# Nanobody replacements against a bacterial NifU domain protein

The target is the NIF system FeS cluster assembly NifU C-terminal domain-containing protein.

Target sequence: MSDQSIPERINIILQEIRPFLLEDGGDVEFVNYEVDTNVAEIRLLGACKTCPMQLMTLRGGIERFILAGIPEIKRVESVR

Starting nanobody, numbered sequentially along its chain: QVQLQESGGGLVQAGGSLRLSCAASRSVKIILRANWYRQPPGMQRELVATIVVDLRVEYADSVKGRFTISRDRARNTVYLQMNSLKPEDTGVYYCNALLVLKSLTELGDYWGQGTQVTVSS

Computed backbone of the complex, before any changes:
């Protein structure tokens, strides 16, 4: 019944977010989930602004969204 | 501003059904998590059902098998279908939701005003 893996659940949440990012010329993808630390890794794509501070703000918003949906996760990191 | 509006309450005979609606304003982009609470006369508010996007649905033991929570993305609305109603289901039902407005950094927790459900025997 509840046999969705954490990566599968992350992708369900990212699918909710993606249309929102696509409107602004951006996108997001799942990269990895580290079981030992409970850290999810995502990659921000496209025109999601190149300024490091703006990327950190967007990562923080996505993190809050993911953590609200999947309480097992401790952090979300952006890579690249 | 952002508002949640409950509707669908009323008076119903025991064994009957009602469907409650919780409509979010048009400015809402995502309903991430929604809860239905109820407050029976003279008692504290209690959680009845929870929905988190397409991830999970949870129910209080007292309503399992009788109540169903669902979400309609197109209408920005969350529903509570209540079947096999009992007098002990009487109370004011409140919608509570974690919403994403115009920005992913703009998450907020909002409450509706409540809708009365009265189940007569």
């Amino acid at each position: 019944m509840s046999d969705q893996s954490i990566p599968e659940r992350i992708n369900i949440i990212l699918q909710e977010i993606r249309p929102f990012l696509l409107e602004d010329g951006g996108d997001v993808e799942f990269v990895n989930y580290e079981v030992d630390t409970n850290v999810a890794e995502i990659r921000l794509l496209g025109a999601c602004k190149t300024c490091p501070m703006q990327l950190m703000t967007l990562r923080g918003g996505i993190e809050r969204f993911i953590l609200a949906g999947i309480p097992e996760i401790k952090r979300v990191e952006s890579v690249r | 501003q952002v508002q949640l509006q409950e509707s669908g309450g009323g008076l119903v005979q025991a064994g009957g059904s009602l469907r409650l609606s919780c409509a979010a304003s048009r400015s809402v982009k995502i309903i991430l998590r929604a809860n239905w609470y109820r407050q029976p006369p003279g008692m504290q508010r209690e959680l009845v059902a929870t929905i988190v996007v397409d991830l999970r649905v949870e129910y209080a033991d007292s309503v399992k098998g009788r109540f169903t929570i669902s979400r309609d993305r197109a209408r920005n609305t969350v529903y509570l279908q209540m079947n096999s109603l009992k007098p002990e289901d009487t109370g004011v039902y409140y919608c509570n939701a974690l919403l994403v407005l115009k920005s992913l950094t703009e998450l907020g927790d909002y409450w509706g005003q409540g809708t009365q459900v009265t189940v007569s025997s």

All structures and outcomes here are computed rather than measured, so real binding may differ.

## Variant 1

What do the nanobody replacements K29R, L32Y and V53F do?

Prediction: The variant ranks far better than the start and becomes the baseline. In CDR2, Val53 meets only target Glu16, whereas Phe53 also reaches target Ile13 and Phe65, probably covering more hydrophobic surface. In CDR1, Arg29 preserves the salt bridge to target Glu23, and Tyr32 stays against target Phe65 while leaving Ala68. No replacement can be credited alone.

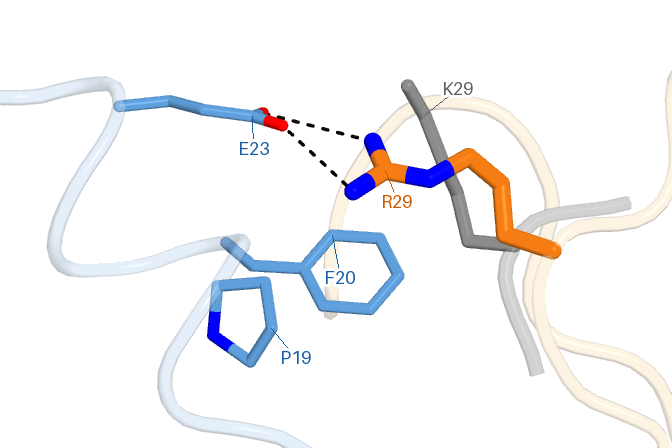
K29R is shown near target Phe20 and Glu23, with the old side chain gray, the new one orange and target residues blue. Each close-up shows one of several predicted models, with close polar atoms joined by dashes; the discussion ignores those that don't recur across predictions.

## Variant 2

How do Y32I, R56Q and S103V fare?

Prediction: They rank far worse, so the baseline stands. Binder Arg56 hydrogen-bonds to the target's Ala68 backbone and rests against its Pro71, while Gln56 finds no lasting partner. Binder Ile32 still meets target Phe65, and binder Val103 makes no steady contact. Losing the arginine's reach or the tyrosine's ring may be responsible.

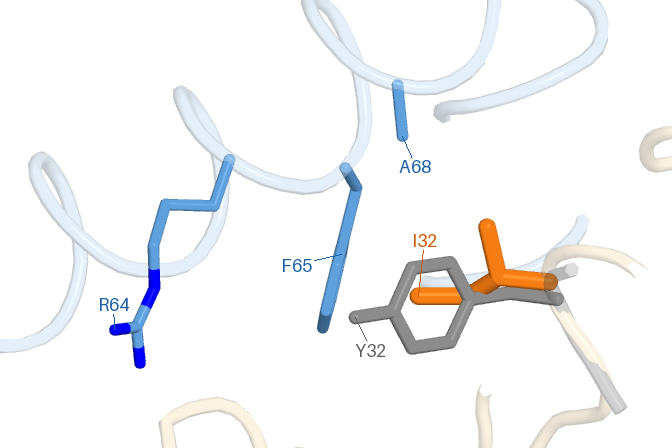
Y32I is shown with target Arg64, Phe65 and Ala68.

## Variant 3

What follows from L55V and V100I?

Prediction: This pair ranks better and is carried forward. Binder Val55 keeps leucine's contacts with target Arg9, Ile12 and Ile13 and adds Gly69. In CDR3, Ile100 touches target Phe20 and Phe65, as valine does. Binder Phe53 now reaches target Ile17, suggesting that CDR2 settles closer.

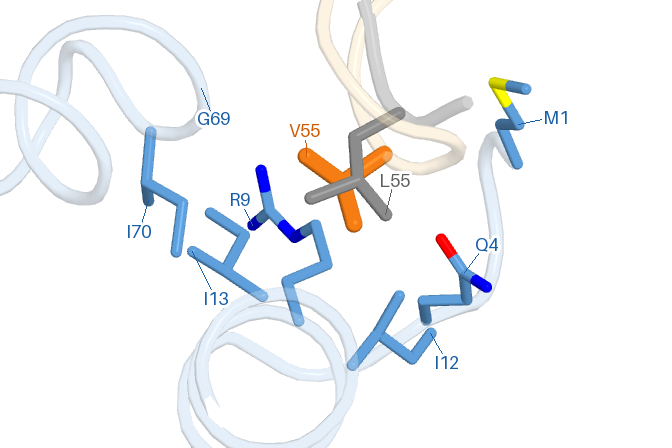
L55V is shown with target Arg9, Ile12, Ile13 and Gly69.

## Variant 4

How do I30L, L99V, L104I and L107T affect binding?

Prediction: They are predicted to strengthen binding, giving a new baseline. In CDR3, Ile104 trades target Ile17 for Gly61 while retaining Phe20, Leu21 and Phe65. Binder Leu30 gives up target Glu16, binder Thr107 gives up target Arg64, and binder position 99 still lacks a steady partner. A new backbone hydrogen bond between binder Asp54 and target Glu16 may help, though the contacts offer no clear explanation.

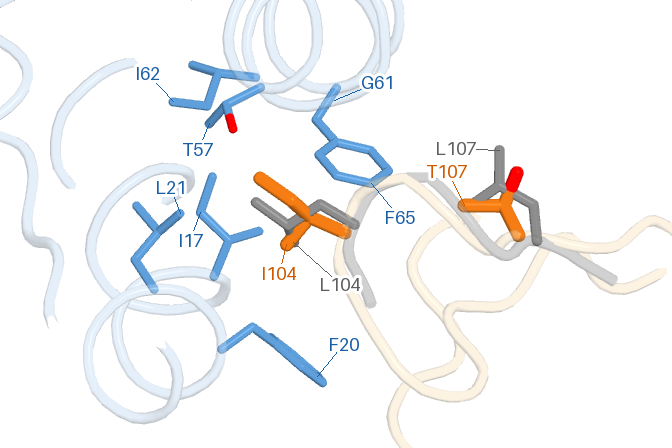
L104I and L107T are shown with target Phe20, Leu21, Gly61 and Phe65.

## Variant 5

Where does a variant with R29N, L30I and T107E rank?

Prediction: It ranks worse and is dropped. Binder Asn29 still touches target Phe20 but, being neutral, loses the salt bridge to target Glu23, a plausible cost. Binder Glu107 exchanges target Phe65 for a salt bridge with Arg64, and binder Ile30 regains target Glu16, evidently without making up the difference.

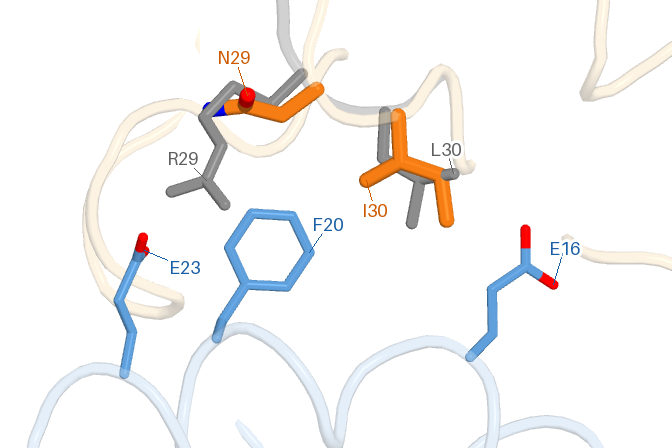
L30I and R29N are shown with target Glu16, Phe20 and Glu23.

## Variant 6

What happens with L30S, Y32D, F53I and I100S?

Prediction: The result ranks far worse, leaving the baseline in place. The nanobody cannot be placed reliably, so its new contacts are unknown. The replaced side chains cover target Ile13, Ile17, Phe20 and Phe65, a hydrophobic patch that smaller or polar residues probably cover poorly.

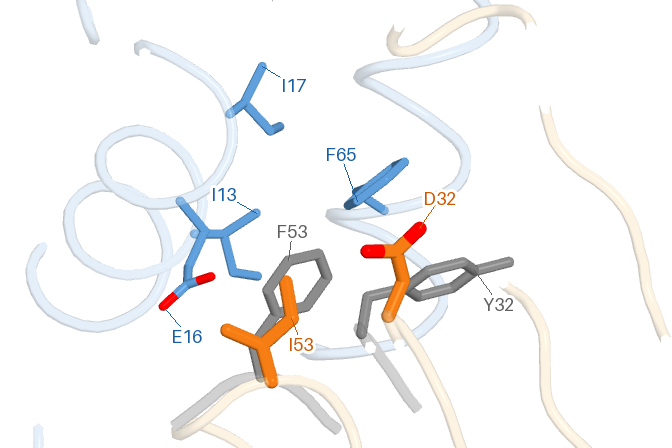
F53I and Y32D are shown with target Ile13, Glu16, Ile17 and Phe65.

## Variant 7

How do I104T and T107I compare with the baseline?

Prediction: They rank about the same and are not kept. Binder Thr104 holds target Phe20 and Phe65 but loses Leu21 and Gly61, while binder Ile107 adds target Arg64. Either these CDR3 positions are tolerant or the effects cancel.

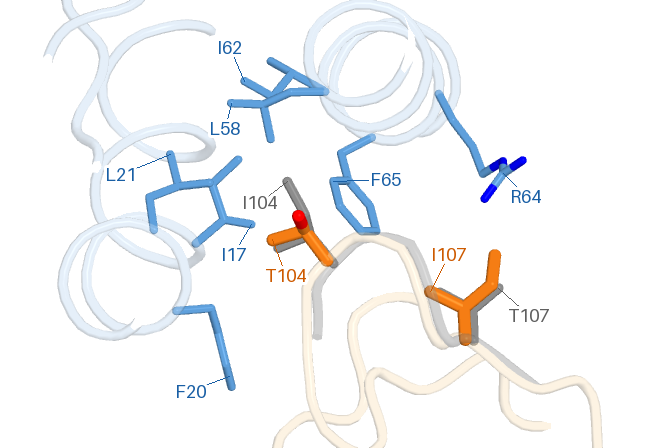
I104T and T107I are shown with target Phe20, Leu21, Arg64 and Phe65.

## Variant 8

What is expected from R29N, V52M and F53R?

Prediction: Binding is predicted to weaken greatly, and the baseline stays. No dependable arrangement of the complex emerges. In the baseline, binder Val52 lies against target Ala68 and Gly69, and binder Phe53 has mostly hydrophobic neighbours. Added bulk and charge may fit badly there, and binder Asn29 cannot form a salt bridge.

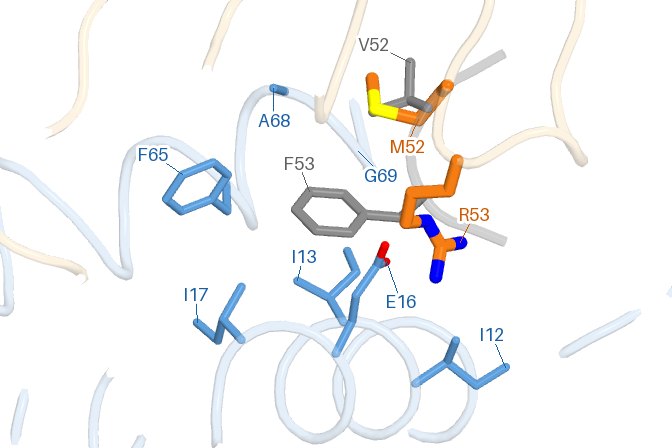
F53R and V52M are shown with target Ile13, Phe65, Ala68 and Gly69.

## Variant 9

How does the nanobody respond to R29L, L30V, D54E and I104V?

Prediction: It ranks worse, so none is adopted. Binder Leu29 and Val30 still meet target Phe20, but the salt bridge to target Glu23 disappears. Binder Glu54 loses the backbone hydrogen bond to target Glu16, and binder Val104 falls short of target Gly61. The lost polar links may contribute.

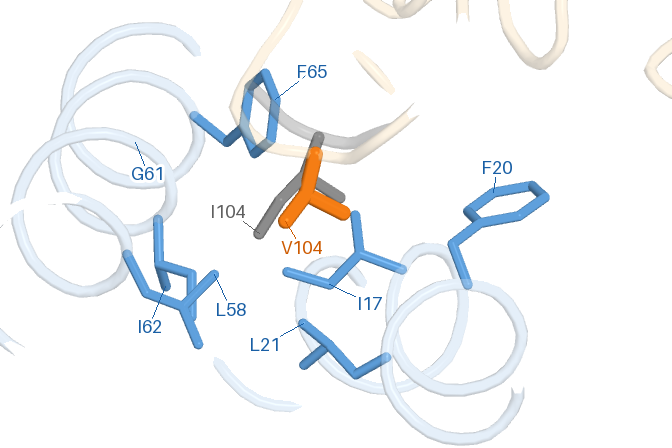
I104V is shown with target Phe20, Leu21, Gly61 and Phe65.

## Variant 10

What do L30I, F53E, D54P and I104M do together?

Prediction: They rank far worse and are set aside. Binder Glu53 keeps none of phenylalanine's contacts, probably because a carboxylate suits neither the hydrophobic patch nor target Glu16. Binder Pro54 lacks aspartate's backbone hydrogen bond to that glutamate, and the salt bridge from framework Arg71 also breaks. Binder Ile30 retains target Phe20, and binder Met104 even adds target Ile17.

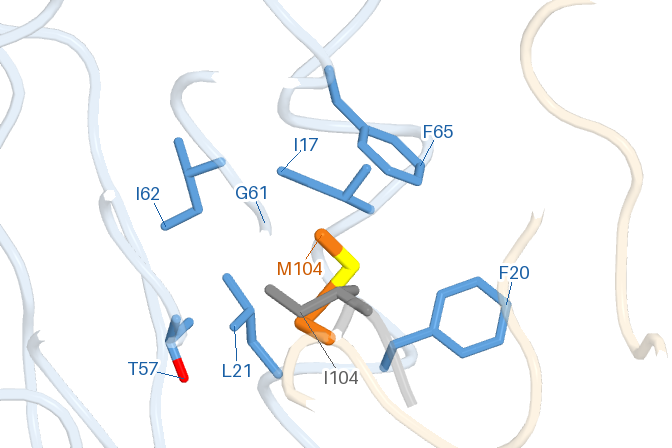
I104M is shown with target Ile17, Phe20, Leu21 and Phe65.

## Variant 11

Where do R29K, V52W and F53H leave the design?

Prediction: This variant ranks far worse than the baseline, which is retained. Binder Lys29 and Trp52 keep their predecessors' partners, but His53 holds only target Glu16. The nanobody shifts, and its Val55 leaves target Arg9 and Ile12. Tryptophan's bulk or histidine's polarity may unseat CDR2.

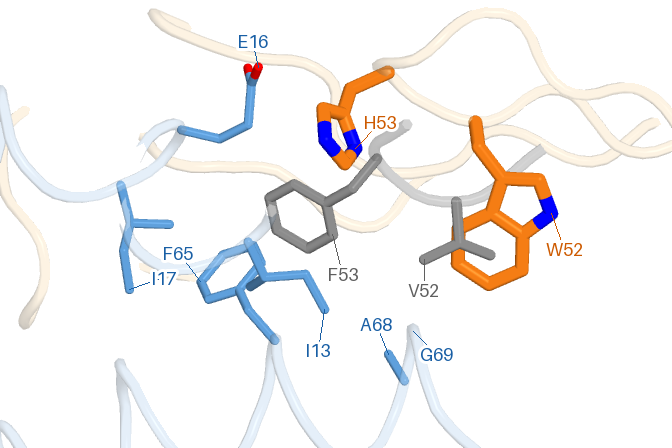
F53H and V52W are shown with target Glu16, Phe65, Ala68 and Gly69.

## Variant 12

What is the effect of F53W and R56K?

Prediction: The pair is predicted to weaken binding and is not kept. Binder Trp53 retains phenylalanine's contacts and adds a hydrogen bond to the target's Phe65 backbone. Binder Lys56, however, loses the bond to target Ala68 and only grazes the surface. Positive charge alone may not substitute for arginine, though the larger ring could also carry a cost.

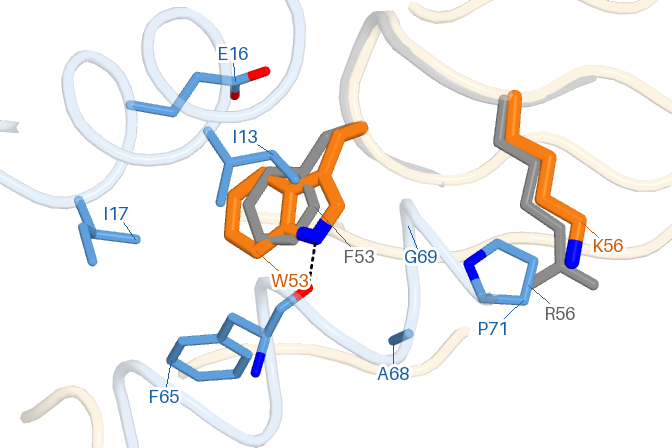
F53W and R56K are shown with target Ile13, Phe65, Ala68 and Pro71.

## Variant 13

How do L98I, K102G and T107V rank?

Prediction: They come out about level with the baseline, which stays. Binder positions 98 and 102 have little or no target contact before or after. Binder Val107 keeps target Phe65 and adds Arg64. The backbone hydrogen bond from binder Asp54 disappears, suggesting that it is dispensable.

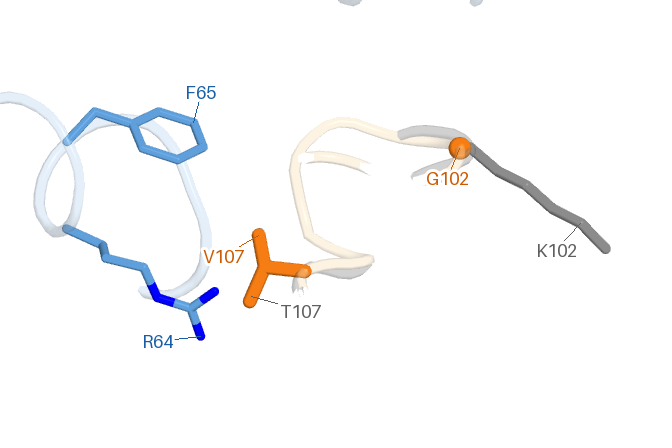
T107V and K102G are shown with target Arg64 and Phe65.

## Variant 14

What comes of Y32P, R33Y, D54V and V55I?

Prediction: The combination ranks far worse and is discarded. Binder Val54 loses the backbone hydrogen bond, yet binder Tyr33 sits more firmly against target Ala68 and binder Ile55 adds target Ile70. The contacts do not readily explain so large a drop. Binder Pro32 still meets target Phe65, but it lacks an aromatic ring and might distort CDR1.

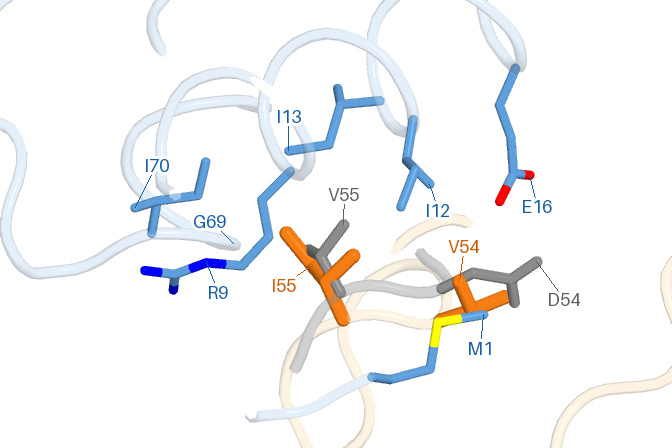
V55I and D54V are shown with target Ile12, Ile13, Glu16 and Ile70.

## Variant 15

How do R29I, D54T, R56A and I100S change binding?

Prediction: They are predicted to weaken it sharply, so the baseline holds. Binder Ile29, Thr54 and Ala56 lose the polar links to target Glu23, Glu16 and Ala68, respectively. Binder Ser100 leaves target Phe20 and merely brushes Phe65. Losses across all three loops probably add up.

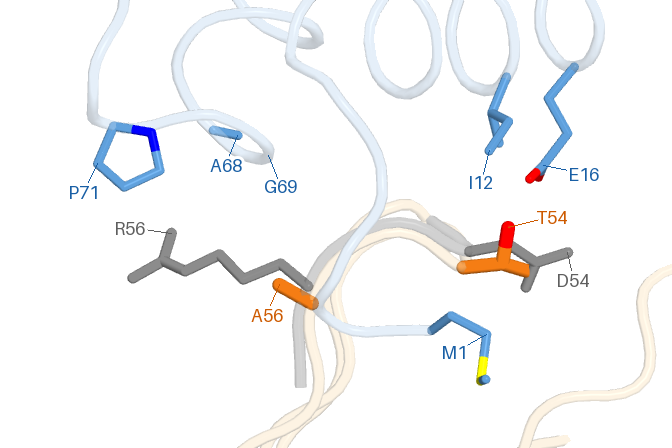
D54T and R56A are shown with target Glu16, Ala68, Gly69 and Pro71.

## Variant 16

What results from R29I, D54G, V55T and R56T?

Prediction: The variant ranks far worse and is not adopted. Binder Gly54 keeps the backbone bond to target Glu16, and both threonines hydrogen-bond to the target's Gly69 backbone. These gains apparently cannot replace the arginines' links to target Glu23, Ala68 and Pro71.

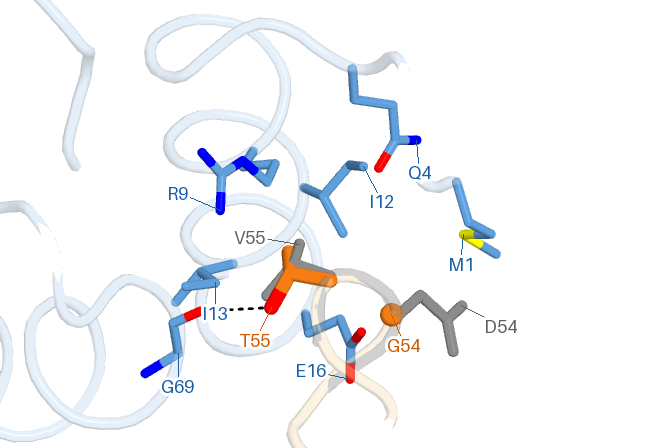
V55T and D54G are shown with target Arg9, Ile12, Glu16 and Gly69.

## What the predictions favor

Variant 4 is the best design overall and ranks far better than the start, with a confidently modelled interface. It carries K29R, I30L, L32Y, V53F, L55V, L99V, V100I, L104I and L107T.

Final sequence: QVQLQESGGGLVQAGGSLRLSCAASRSVRLIYRANWYRQPPGMQRELVATIVFDVRVEYADSVKGRFTISRDRARNTVYLQMNSLKPEDTGVYYCNALVILKSITETGDYWGQGTQVTVSS

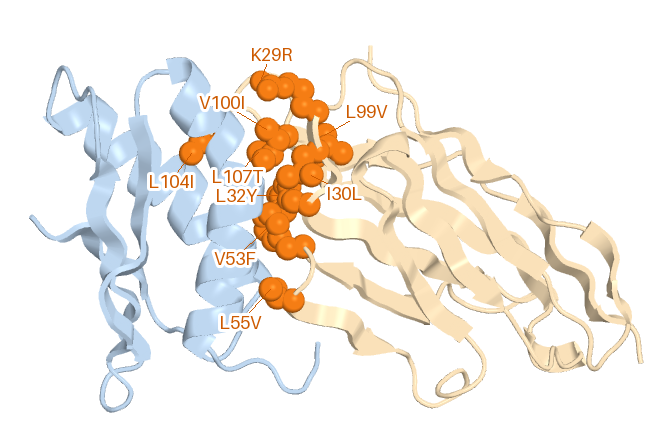
The final complex is shown with the target pale blue, the binder pale orange and side chains that differ from the start as orange spheres.

Every variant combines replacements, so preferences at single positions are inferences. The predictions favor hydrophobic cover for the target's helical face around Ile13, Ile17, Phe20, Leu21 and Phe65. The binder supplies it with aromatic Phe53 and Tyr32 and aliphatic Leu30, Ile100 and Ile104, while its compact Val52 and Val55 fit beside target Gly69.

Around that patch, they favor a positive residue at binder position 29 for target Glu23, arginine at binder position 56 for the target's Ala68 backbone, and retaining the salt bridges from framework Arg71 and Arg73 to target Glu16. Binder positions 98, 102, 104 and 107 appear more tolerant.

They disfavor charged or polar residues at binder position 53, bulk at 52, serine at 100, and removing the ring at 32 or the arginine at 56, even when new contacts appear elsewhere.